The target is a Clan AA aspartic protease from unclassified Deltaproteobacteria.

Target sequence: MVEMDGYVDRSTLTPFVRLKLISAMDEEIELSAIIDTGYNGEVILSENKIQEMGLEFLGTIDTELADGKIVELDLFRGRIKWFGRIQEVAVGASRSEDTLLGTLLLADCELDINFKDGWAKIEQLVSKT

Starting antibody Fv, with heavy (H:) and light (L:) chains each numbered sequentially: VH: EVKLVESGGGLVQPGGSLRLSCATSGFTSKSYVEAWVRQPPGKALEWLAFIRSVGRLVTTDYSASVKGRFTISRDNSQSILYLQMNTLRAEDSATYYCARRNLFGPLLEYWGQGTLVTVSA VL: QVLMTQTPLSLPVSLGDQASISCRSSQSLQHRLGNNQLEWYLQKPGQSPKLLIYKVSNRFSGVPDRFSGSGSGTDFTLKISRVEAEDLGVYYCFQSLHRPYTFGGGTKLEIK

Co-folded model of the target and the binder:
């Protein structure tokens, strides 16, 4: 699989994709994730969702807020199904209920967003050589 | 294969400067946490500094014993960790180790063999 | 900065003895979502330090099951059920929750 379809909520102009996550109890959970090119990590989940999924705390890293403040970000061990494969990801903890997908997951991808027509598309770029 | 190799140690006079290097290889993570730790002869390990990166953000922390005198930095294109040591004192004489972890591994999972710094007249 | 206090500073043993090393932190090492962030390292004579135990009780790959860690909050213990000659060296606890991270002062395990 080399392509995933997303959507734009045109009322809020927010692009989304359905993200499949796997809990520490091996349960599959599917969430709408905001495609956030301003987040340089992999995934953000709410603290409540992290607790429900039983994710393992890994430590802290730093992140920069929009106002330039640098804050500590608690990281947890997560697993996602990404283009048909299960892979480990670092999950940052947020007080928001929003799920975010960051640029580390998009590093080998092309992202197309059409805000007018309300669609989004993520294509995994496979090496030809 | 994960590898860390320190270099740049040697004899230096008090008040002098020295830059240590740590070549890192075999890591697949785009994010990192790397550290310098020292050990004076016959004494305990002392943590000195961490550098960490996710995306474009790089942050550092220092122990009080070296803050203001030592600077940790990294050349990501060459995968070399540095420790710039200024205003050296006799008590800075030690074996200096670099260490690293992947974000998902235990802290300070990988260590180099150490490089000796001697500060004396 | 979190102070890490190890006792004893020196622990003489005979081979086959049980050994117990204590580590106390000046602040709780428990993360608000569950884990205690304490590690144990061993430095054998003439070698670089090596990770033994992380998150209090998890043995790192290749570490024998005669090593066990326990504790929570501010009080932690490393036990060796039957000391072997390869276990001799200096043991360090390390906290990885509160920045800046800190080592304990070390405990030397040596032959009587």
């Amino acid at each position: 699989m080399v392509e995933m379809d997303g959507y734009v909520d045109r009322s809020t102009l927010t692009p989304f994709v359905r993200l499949k996550l796997i809990s520490a109890m091996d349960e599959e959970i599917e969430l709408s994730a905001i495609i956030d090119t301003g987040y340089n990590g992999e995934v953000i989940l709410s603290e409540n969702k992290i607790q429900e999924m039983g994710l393992e705390f890994l430590g802290t890293i730093d992140t920069e807020l929009a106002d330039g403040k640098i804050v500590e970000l608690d990281l947890f061990r997560g697993r996602i199904k990404w283009f048909g494969r299960i892979q480990e990801v670092a999950v940052g903890a947020s007080r928001s209920e929003d799920t975010l997908l960051g640029t580390l997951l998009l590093a080998d991808c092309e992202l197309d967003i059409n805000f007018k027509d309300g669609w989004a598309k993520i294509e995994q770029l496979v090496s030809k050589t | 294969e994960v590898k860390l190799v320190e270099s740049g140690g040697g004899l230096v006079q008090p008040g002098g400067s020295l830059r240590l290097s740590c070549a890192t290889s075999g890591f697949t993570s785009k994010s990192y946490v790397e550290a310098w730790v020292r050990q004076p002869p016959g004494k305990a390990l002392e943590w000195l500094a961490f550098i960490r990166s996710v995306g474009r953000l790089v942050t550092t922390d220092y122990s009080a014993s070296v803050k203001g005198r030592f600077t940790i930095s990294r050349d990501n294109s060459q995968s070399i960790l540095y420790l710039q040591m200024n205003t050296l004192r006799a008590e800075d004489s030690a074996t200096y180790y670099c260490a690293r972890r992947n974000l998902f591994g235990p802290l300070l999972e990988y260590w180099g063999q150490g490089t000796l710094v001697t500060v004396s007249a | 900065q979190v102070l890490m206090t190890q006792t004893p500073l020196s622990l003489p043993v005979s081979l086959g003895d049980q050994a117990s090393i204590s580590c106390r932190s000046s602040q709780s090492l428990q993360h608000r979502l569950g884990n205690n962030q304490l590690e144990w390292y061993l430095q054998k004579p003439g070698q670089s330090p090596k990770l033994l135990i992380y998150k209090v009780s998890n043995r790192f790959s290749g570490v024998p099951d005669r090593f066990s860690g326990s504790g929570s909050g501010t009080d932690f213990t490393l036990k060796i059920s039957r000391v072997e000659a390869e276990d001799l060296g200096v043991y360090y606890c390390f906290q990885s929750l509160h920045r800046p991270y800190t080592f304990g002062g070390g405990t030397k395990l040596e032959i009587k």

All structures here are computed rather than measured, so read every binding effect as a prediction.

The first candidate is L:N35Q, in CDR-L1, where the asparagine hydrogen-bonds to the backbone of target F57 (unprefixed residues are always the target's). The variant is predicted to bind more strongly than the start and becomes the working design. Glutamine keeps that bond, adds one to the L55 backbone and rests against E56 and F57. Its extra methylene probably brings more of this loop within reach, outweighing a lost salt bridge between L:K55 and E56.

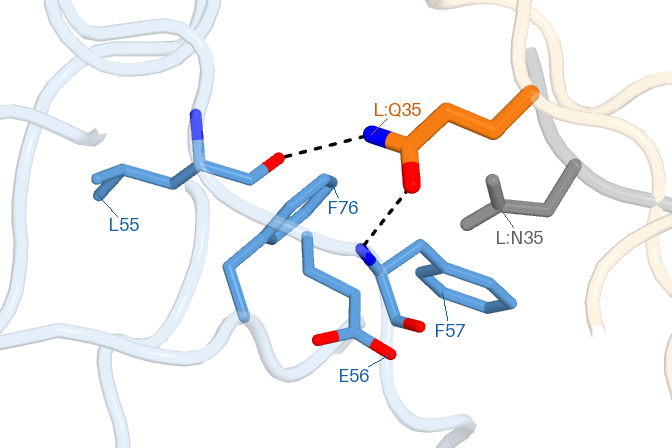
L:N35Q beside L55, E56 and F57, with the old side chain gray, the new one orange and target residues blue. Only one of the repeated predictions is pictured each time, with dashes for its possible hydrogen bonds; the text counts only contacts that most of the models share.

Next comes H:F104N+L:L33S. In CDR-H3, H:F104 lies against L58, R77, E88, V89 and A90, with a backbone hydrogen bond to R77; L:L33 touches E47 and F76. The predicted effect is weaker binding. Asparagine retains only the backbone bond, and serine only the F76 contact. Both changes remove nonpolar surface, so either could be responsible.

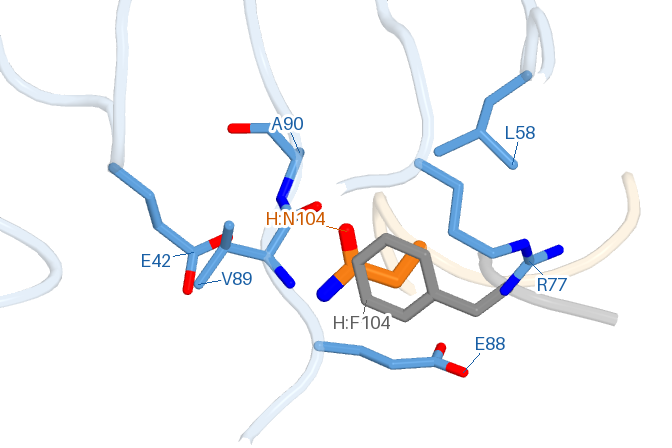
H:F104N with L58, R77, E88, V89 and A90.

In H:R52M+H:L57Q+L:Q37M, the CDR-H2 arginine bonds to the L58 and T60 backbones and touches G59 and I61. H:L57 meets N40 and I61, and L:Q37 meets F57. The combination is predicted to benefit binding, and all three changes enter the working design. H:M52 and H:Q57 touch only I61, L:M37 stays on F57, and the L:K55 salt bridge returns. Methionine plausibly suits these hydrophobic partners, though no single change can take the credit.

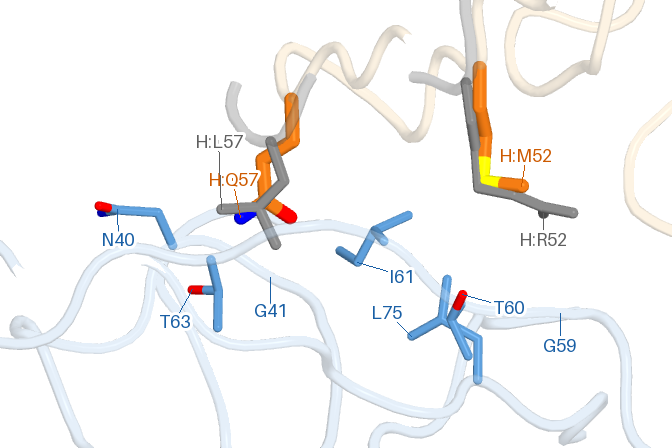
H:R52M and H:L57Q near N40, G59, T60 and I61.

The candidate L:H31R+L:Q35N+L:M37N alters CDR-L1. L:H31 touches F57, D74 and F76 and hydrogen-bonds to D74, L:Q35 holds the L55 to F57 loop, and L:M37 touches F57. The predicted hold on the target is looser. Arginine forms a salt bridge with D74, but L:R32 loses its own, and the histidine's F76 contact goes. L:N35 disengages and L:N37 only grazes F57, so shorter side chains probably leave this loop poorly covered.

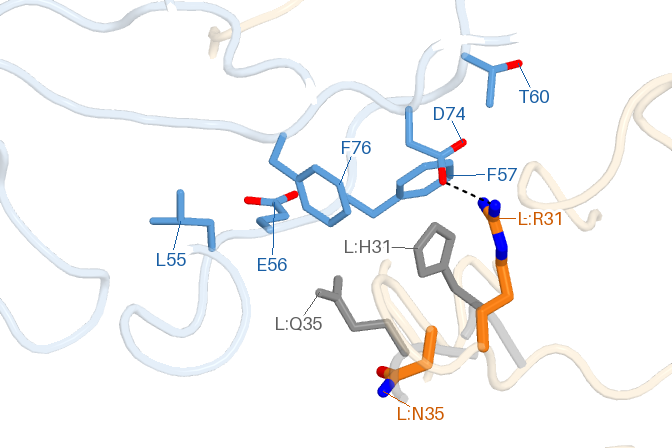
L:H31R and L:Q35N with L55, E56, F57, D74 and F76.

L:R32E+L:R99W+L:Y101K replaces two arginines: L:R32 forms salt bridges with E47 and D74, and L:R99, in CDR-L3, with D62 and E72. L:Y101 has no stable partner. Predicted affinity moves sharply downward. Glutamate now sits near the equally negative E47, while neither tryptophan nor lysine engages the target. Losing charge pairing at both acidic patches is the likely cause.

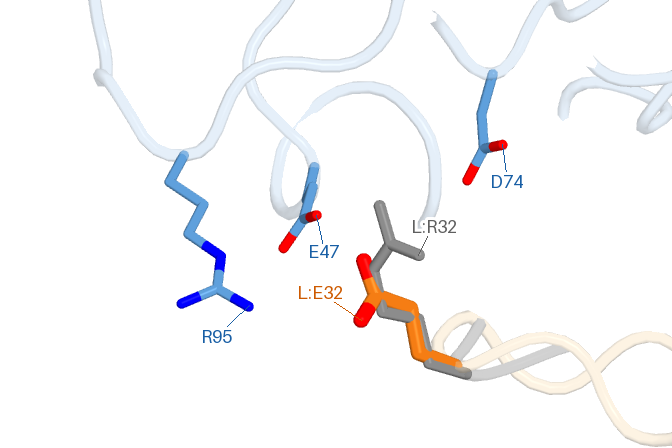
L:R32E with E47, D74 and R95.

H:T59I changes a CDR-H2 threonine that touches I61 and D62 and hydrogen-bonds to the D62 backbone. This variant is expected to bind far less strongly than the working design. Isoleucine touches the same residues but cannot make the bond, and H:L103 loses contact with L58. Both side chains are beta-branched, which points to the hydroxyl as the important feature, although added bulk may also matter.

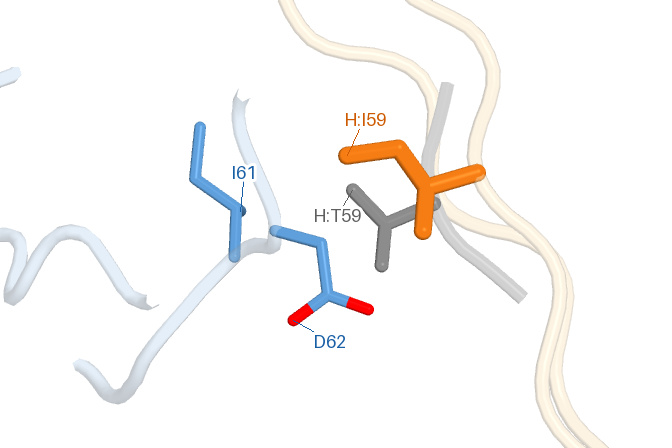
H:T59I beside I61 and D62.

In H:L103R+H:F104I+L:L97Q, the original residues are all hydrophobic: H:L103 touches L58, H:F104 covers its patch from L58 to A90, and L:L97 touches F57. Binding is predicted to get much weaker. Arginine trades L58 for a salt bridge with E42, isoleucine misses V89 and A90, and glutamine scarcely reaches F57. The new charge pair apparently cannot repay the lost nonpolar contact.

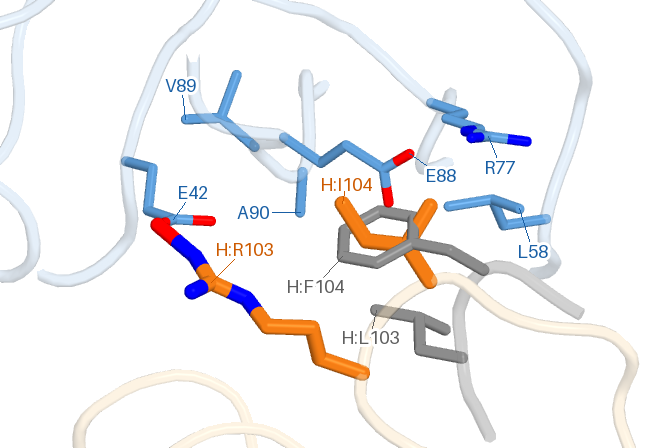
H:F104I and H:L103R with E42, L58, R77, E88, V89 and A90.

H:M52I+H:F104H changes the methionine on I61 and the same phenylalanine. The pair is predicted to be strongly detrimental. Isoleucine still touches I61. Histidine keeps E88, V89, A90 and the backbone bond to R77 but no longer lies against L58 or R77, and L:K55 loses its bond to the F57 backbone. A smaller, more polar ring may cover the patch poorly, though the isoleucine could contribute.

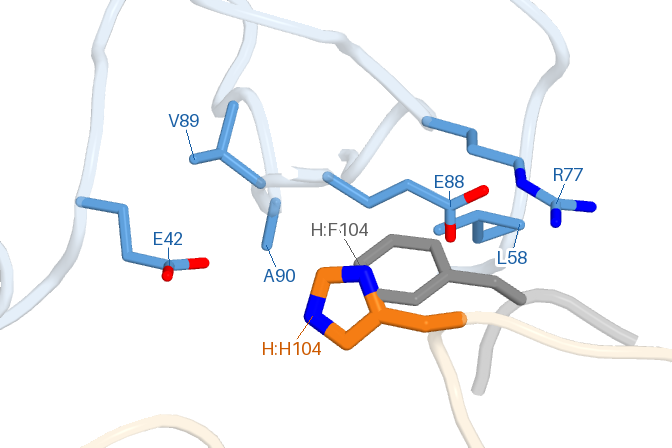
H:F104H with L58, R77, E88, V89 and A90.

The next candidate is H:R101I+L:R32N. H:R101, in CDR-H3, touches L58 and hydrogen-bonds to its backbone, while L:R32 pairs with E47 and D74. The modelled grip on the target loosens. Isoleucine finds no lasting contact, asparagine only brushes E47, and H:L103 leaves L58. Both sites probably depend on arginine's reach and hydrogen-bond donors, and L:R32 on its charge as well.

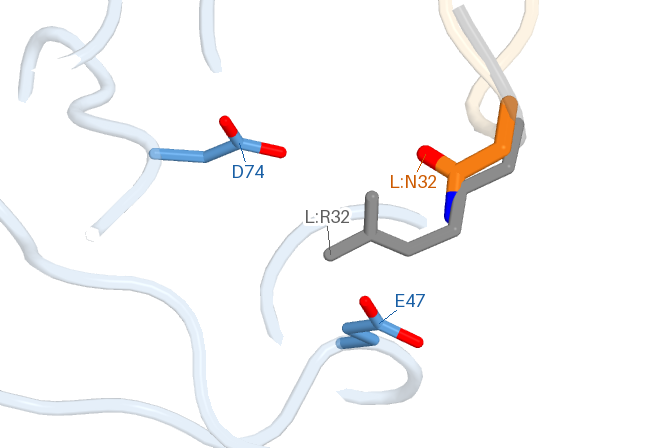
L:R32N with E47 and D74.

H:F104Y+L:L33V adds a hydroxyl to the ring on the L58 to A90 patch and shortens a leucine that touches E47, I50 and F76. Computed affinity falls. Tyrosine keeps most of the ring's contacts and hydrogen-bonds to the A90 backbone, but the backbone bond to R77 goes. Valine touches Q51 and F76, losing E47 and I50. These contacts do not clearly show which change is at fault.

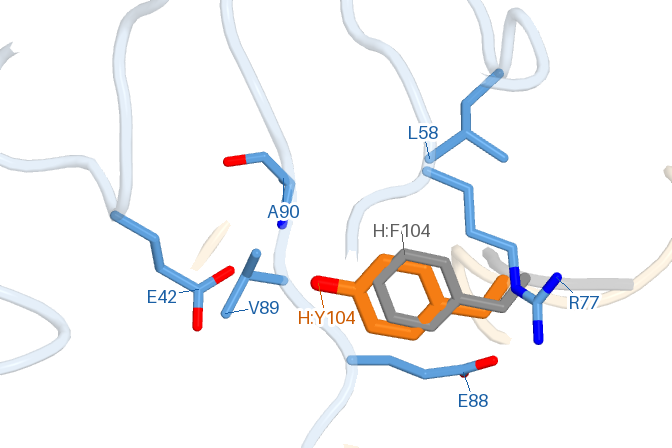
H:F104Y with L58, R77, E88, V89 and A90.

H:T59N+H:F104H changes the threonine bonded to the D62 backbone along with the CDR-H3 phenylalanine. The variant is predicted to bind much less strongly. The binder shifts on the target, and asparagine touches D62 without the bond or the I61 contact. Histidine gains hydrogen bonds to E42 and the A90 backbone, but it, H:R101 and H:L103 all stop lying against L58. New polar bonds seem a poor substitute for the original fit.

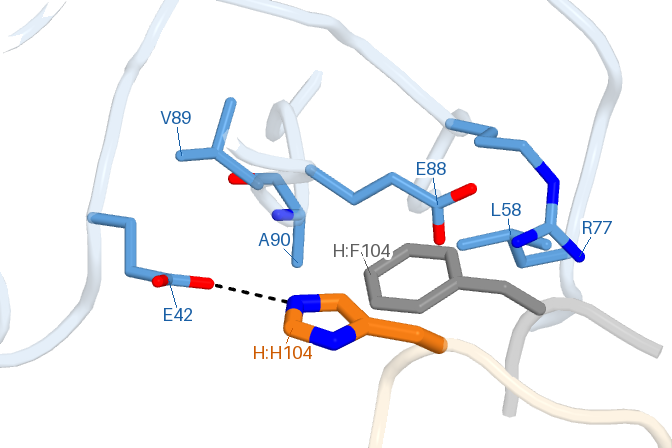
H:F104H with E42, L58, R77, V89 and A90.

H:R56G+H:L107G removes side chains from CDR-H2 and CDR-H3, neither of which holds a steady contact in the working design. The predicted effect is stronger binding, and both changes are carried forward. The glycines make no contacts either, but H:Q57 now touches N40 and bonds to its backbone, while H:R101 lies less closely against L58. Glycine's flexibility may let the neighboring glutamine settle, but the contacts leave the cause uncertain.

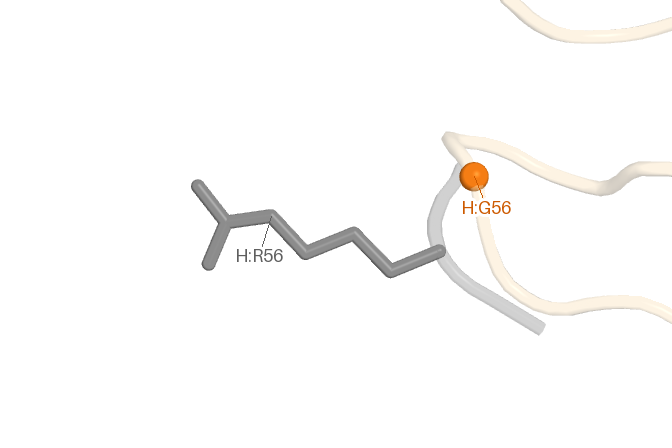
H:R56G, with no target residue close enough to be drawn.

L:H31E+L:R32Y+L:Q35N changes the histidine on F57, D74 and F76, the arginine paired with E47 and D74, and the glutamine on the L55 to F57 loop. The set is predicted to harm binding greatly. Glutamate touches only F57, tyrosine lies against E47 and F76 without salt bridges, and asparagine again disengages. Swapping a positive charge for a negative one in this stretch probably suits the acidic surface badly.

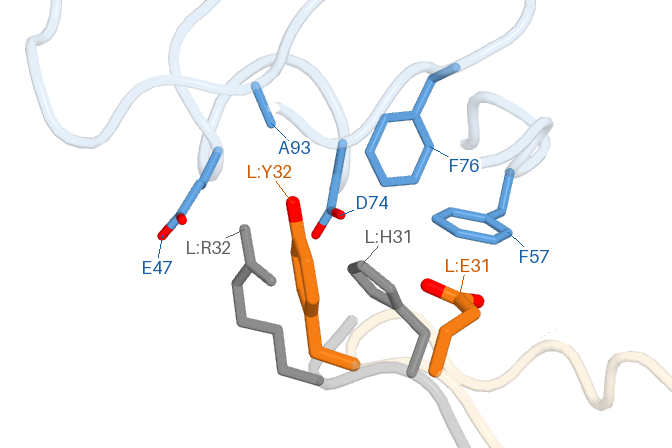
L:R32Y and L:H31E with E47, F57, D74 and F76.

In H:F104I+L:L97Y+L:Y101M, the phenylalanine covers its usual patch, L:L97 touches F57 and L:Y101 skims G59. The predicted hold is far looser. Isoleucine loses L58, tyrosine stays on F57, and methionine makes no stable contact. The H:Q57 bond to N40 and the L:R99 salt bridge with E72 also disappear. Isoleucine may be a poor stand-in for a flat ring, but the light-chain changes could share the blame.

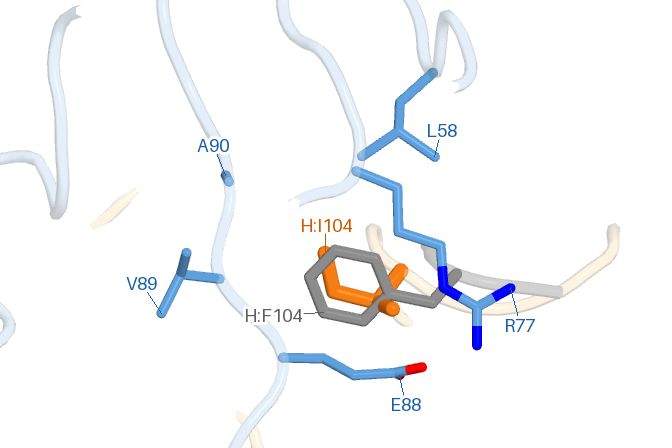
H:F104I with L58, R77, E88, V89 and A90.

H:F104E alone replaces the ring lying against L58, R77, E88, V89 and A90. Expected affinity drops steeply. Glutamate makes only a backbone hydrogen bond to R77, with no salt bridge, and H:L103 loses L58. This single change supports the inference that the patch favors a broad nonpolar side chain, despite its charged residues.

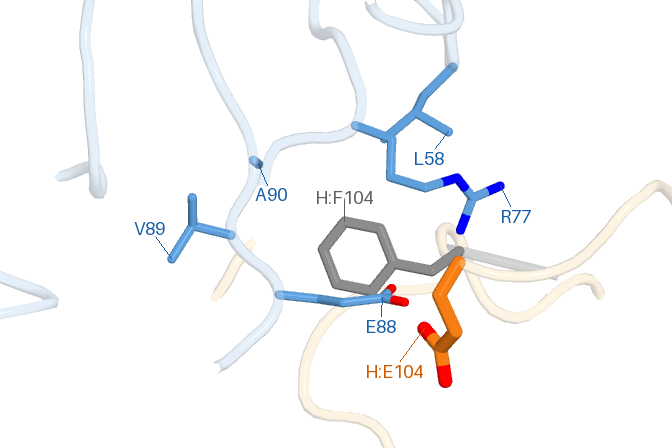
H:F104E with L58, R77, E88, V89 and A90.

The best design overall carries H:R52M+H:R56G+H:L57Q+H:L107G+L:N35Q+L:Q37M. It is predicted to bind far better than the start, and its interface is modelled with confidence.

Final sequence: VH: EVKLVESGGGLVQPGGSLRLSCATSGFTSKSYVEAWVRQPPGKALEWLAFIMSVGGQVTTDYSASVKGRFTISRDNSQSILYLQMNTLRAEDSATYYCARRNLFGPGLEYWGQGTLVTVSA VL: QVLMTQTPLSLPVSLGDQASISCRSSQSLQHRLGQNMLEWYLQKPGQSPKLLIYKVSNRFSGVPDRFSGSGSGTDFTLKISRVEAEDLGVYYCFQSLHRPYTFGGGTKLEIK

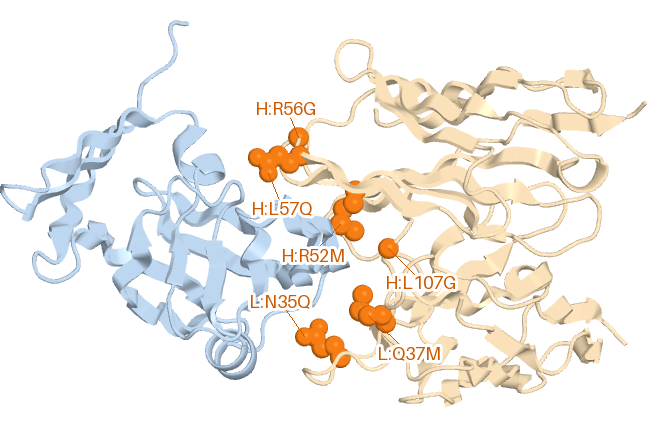
The final complex, with the target pale blue, the binder pale orange and side chains that differ from the start as orange spheres.

The predictions favor a binder that covers this target's nonpolar surfaces while bonding to the backbone beside them. Phenylalanine at H:104 suits the patch of L58, R77, E88, V89 and A90, with H:L103 also on L58. H:M52 meets I61, L:M37 and L:L97 meet F57, and L:L33 meets I50 and F76. The backbone is held by L:Q35 at L55 and F57, H:T59 at D62, H:R101 at L58 and H:Q57 at N40. The acidic residues favor positive or hydrogen-bonding partners: L:R32 for E47 and D74, L:H31 for D74, L:R99 for D62 and E72, and L:K55 for E56. Glycines at H:56 and H:107 are favored as a pair.

The clearest things to avoid, each tested alone, are glutamate at H:104, isoleucine at H:59 and the shorter asparagine at L:35. Evidence from combined changes also argues against negative charge near E47 and D74, and against giving up nonpolar contact to gain a new polar bond.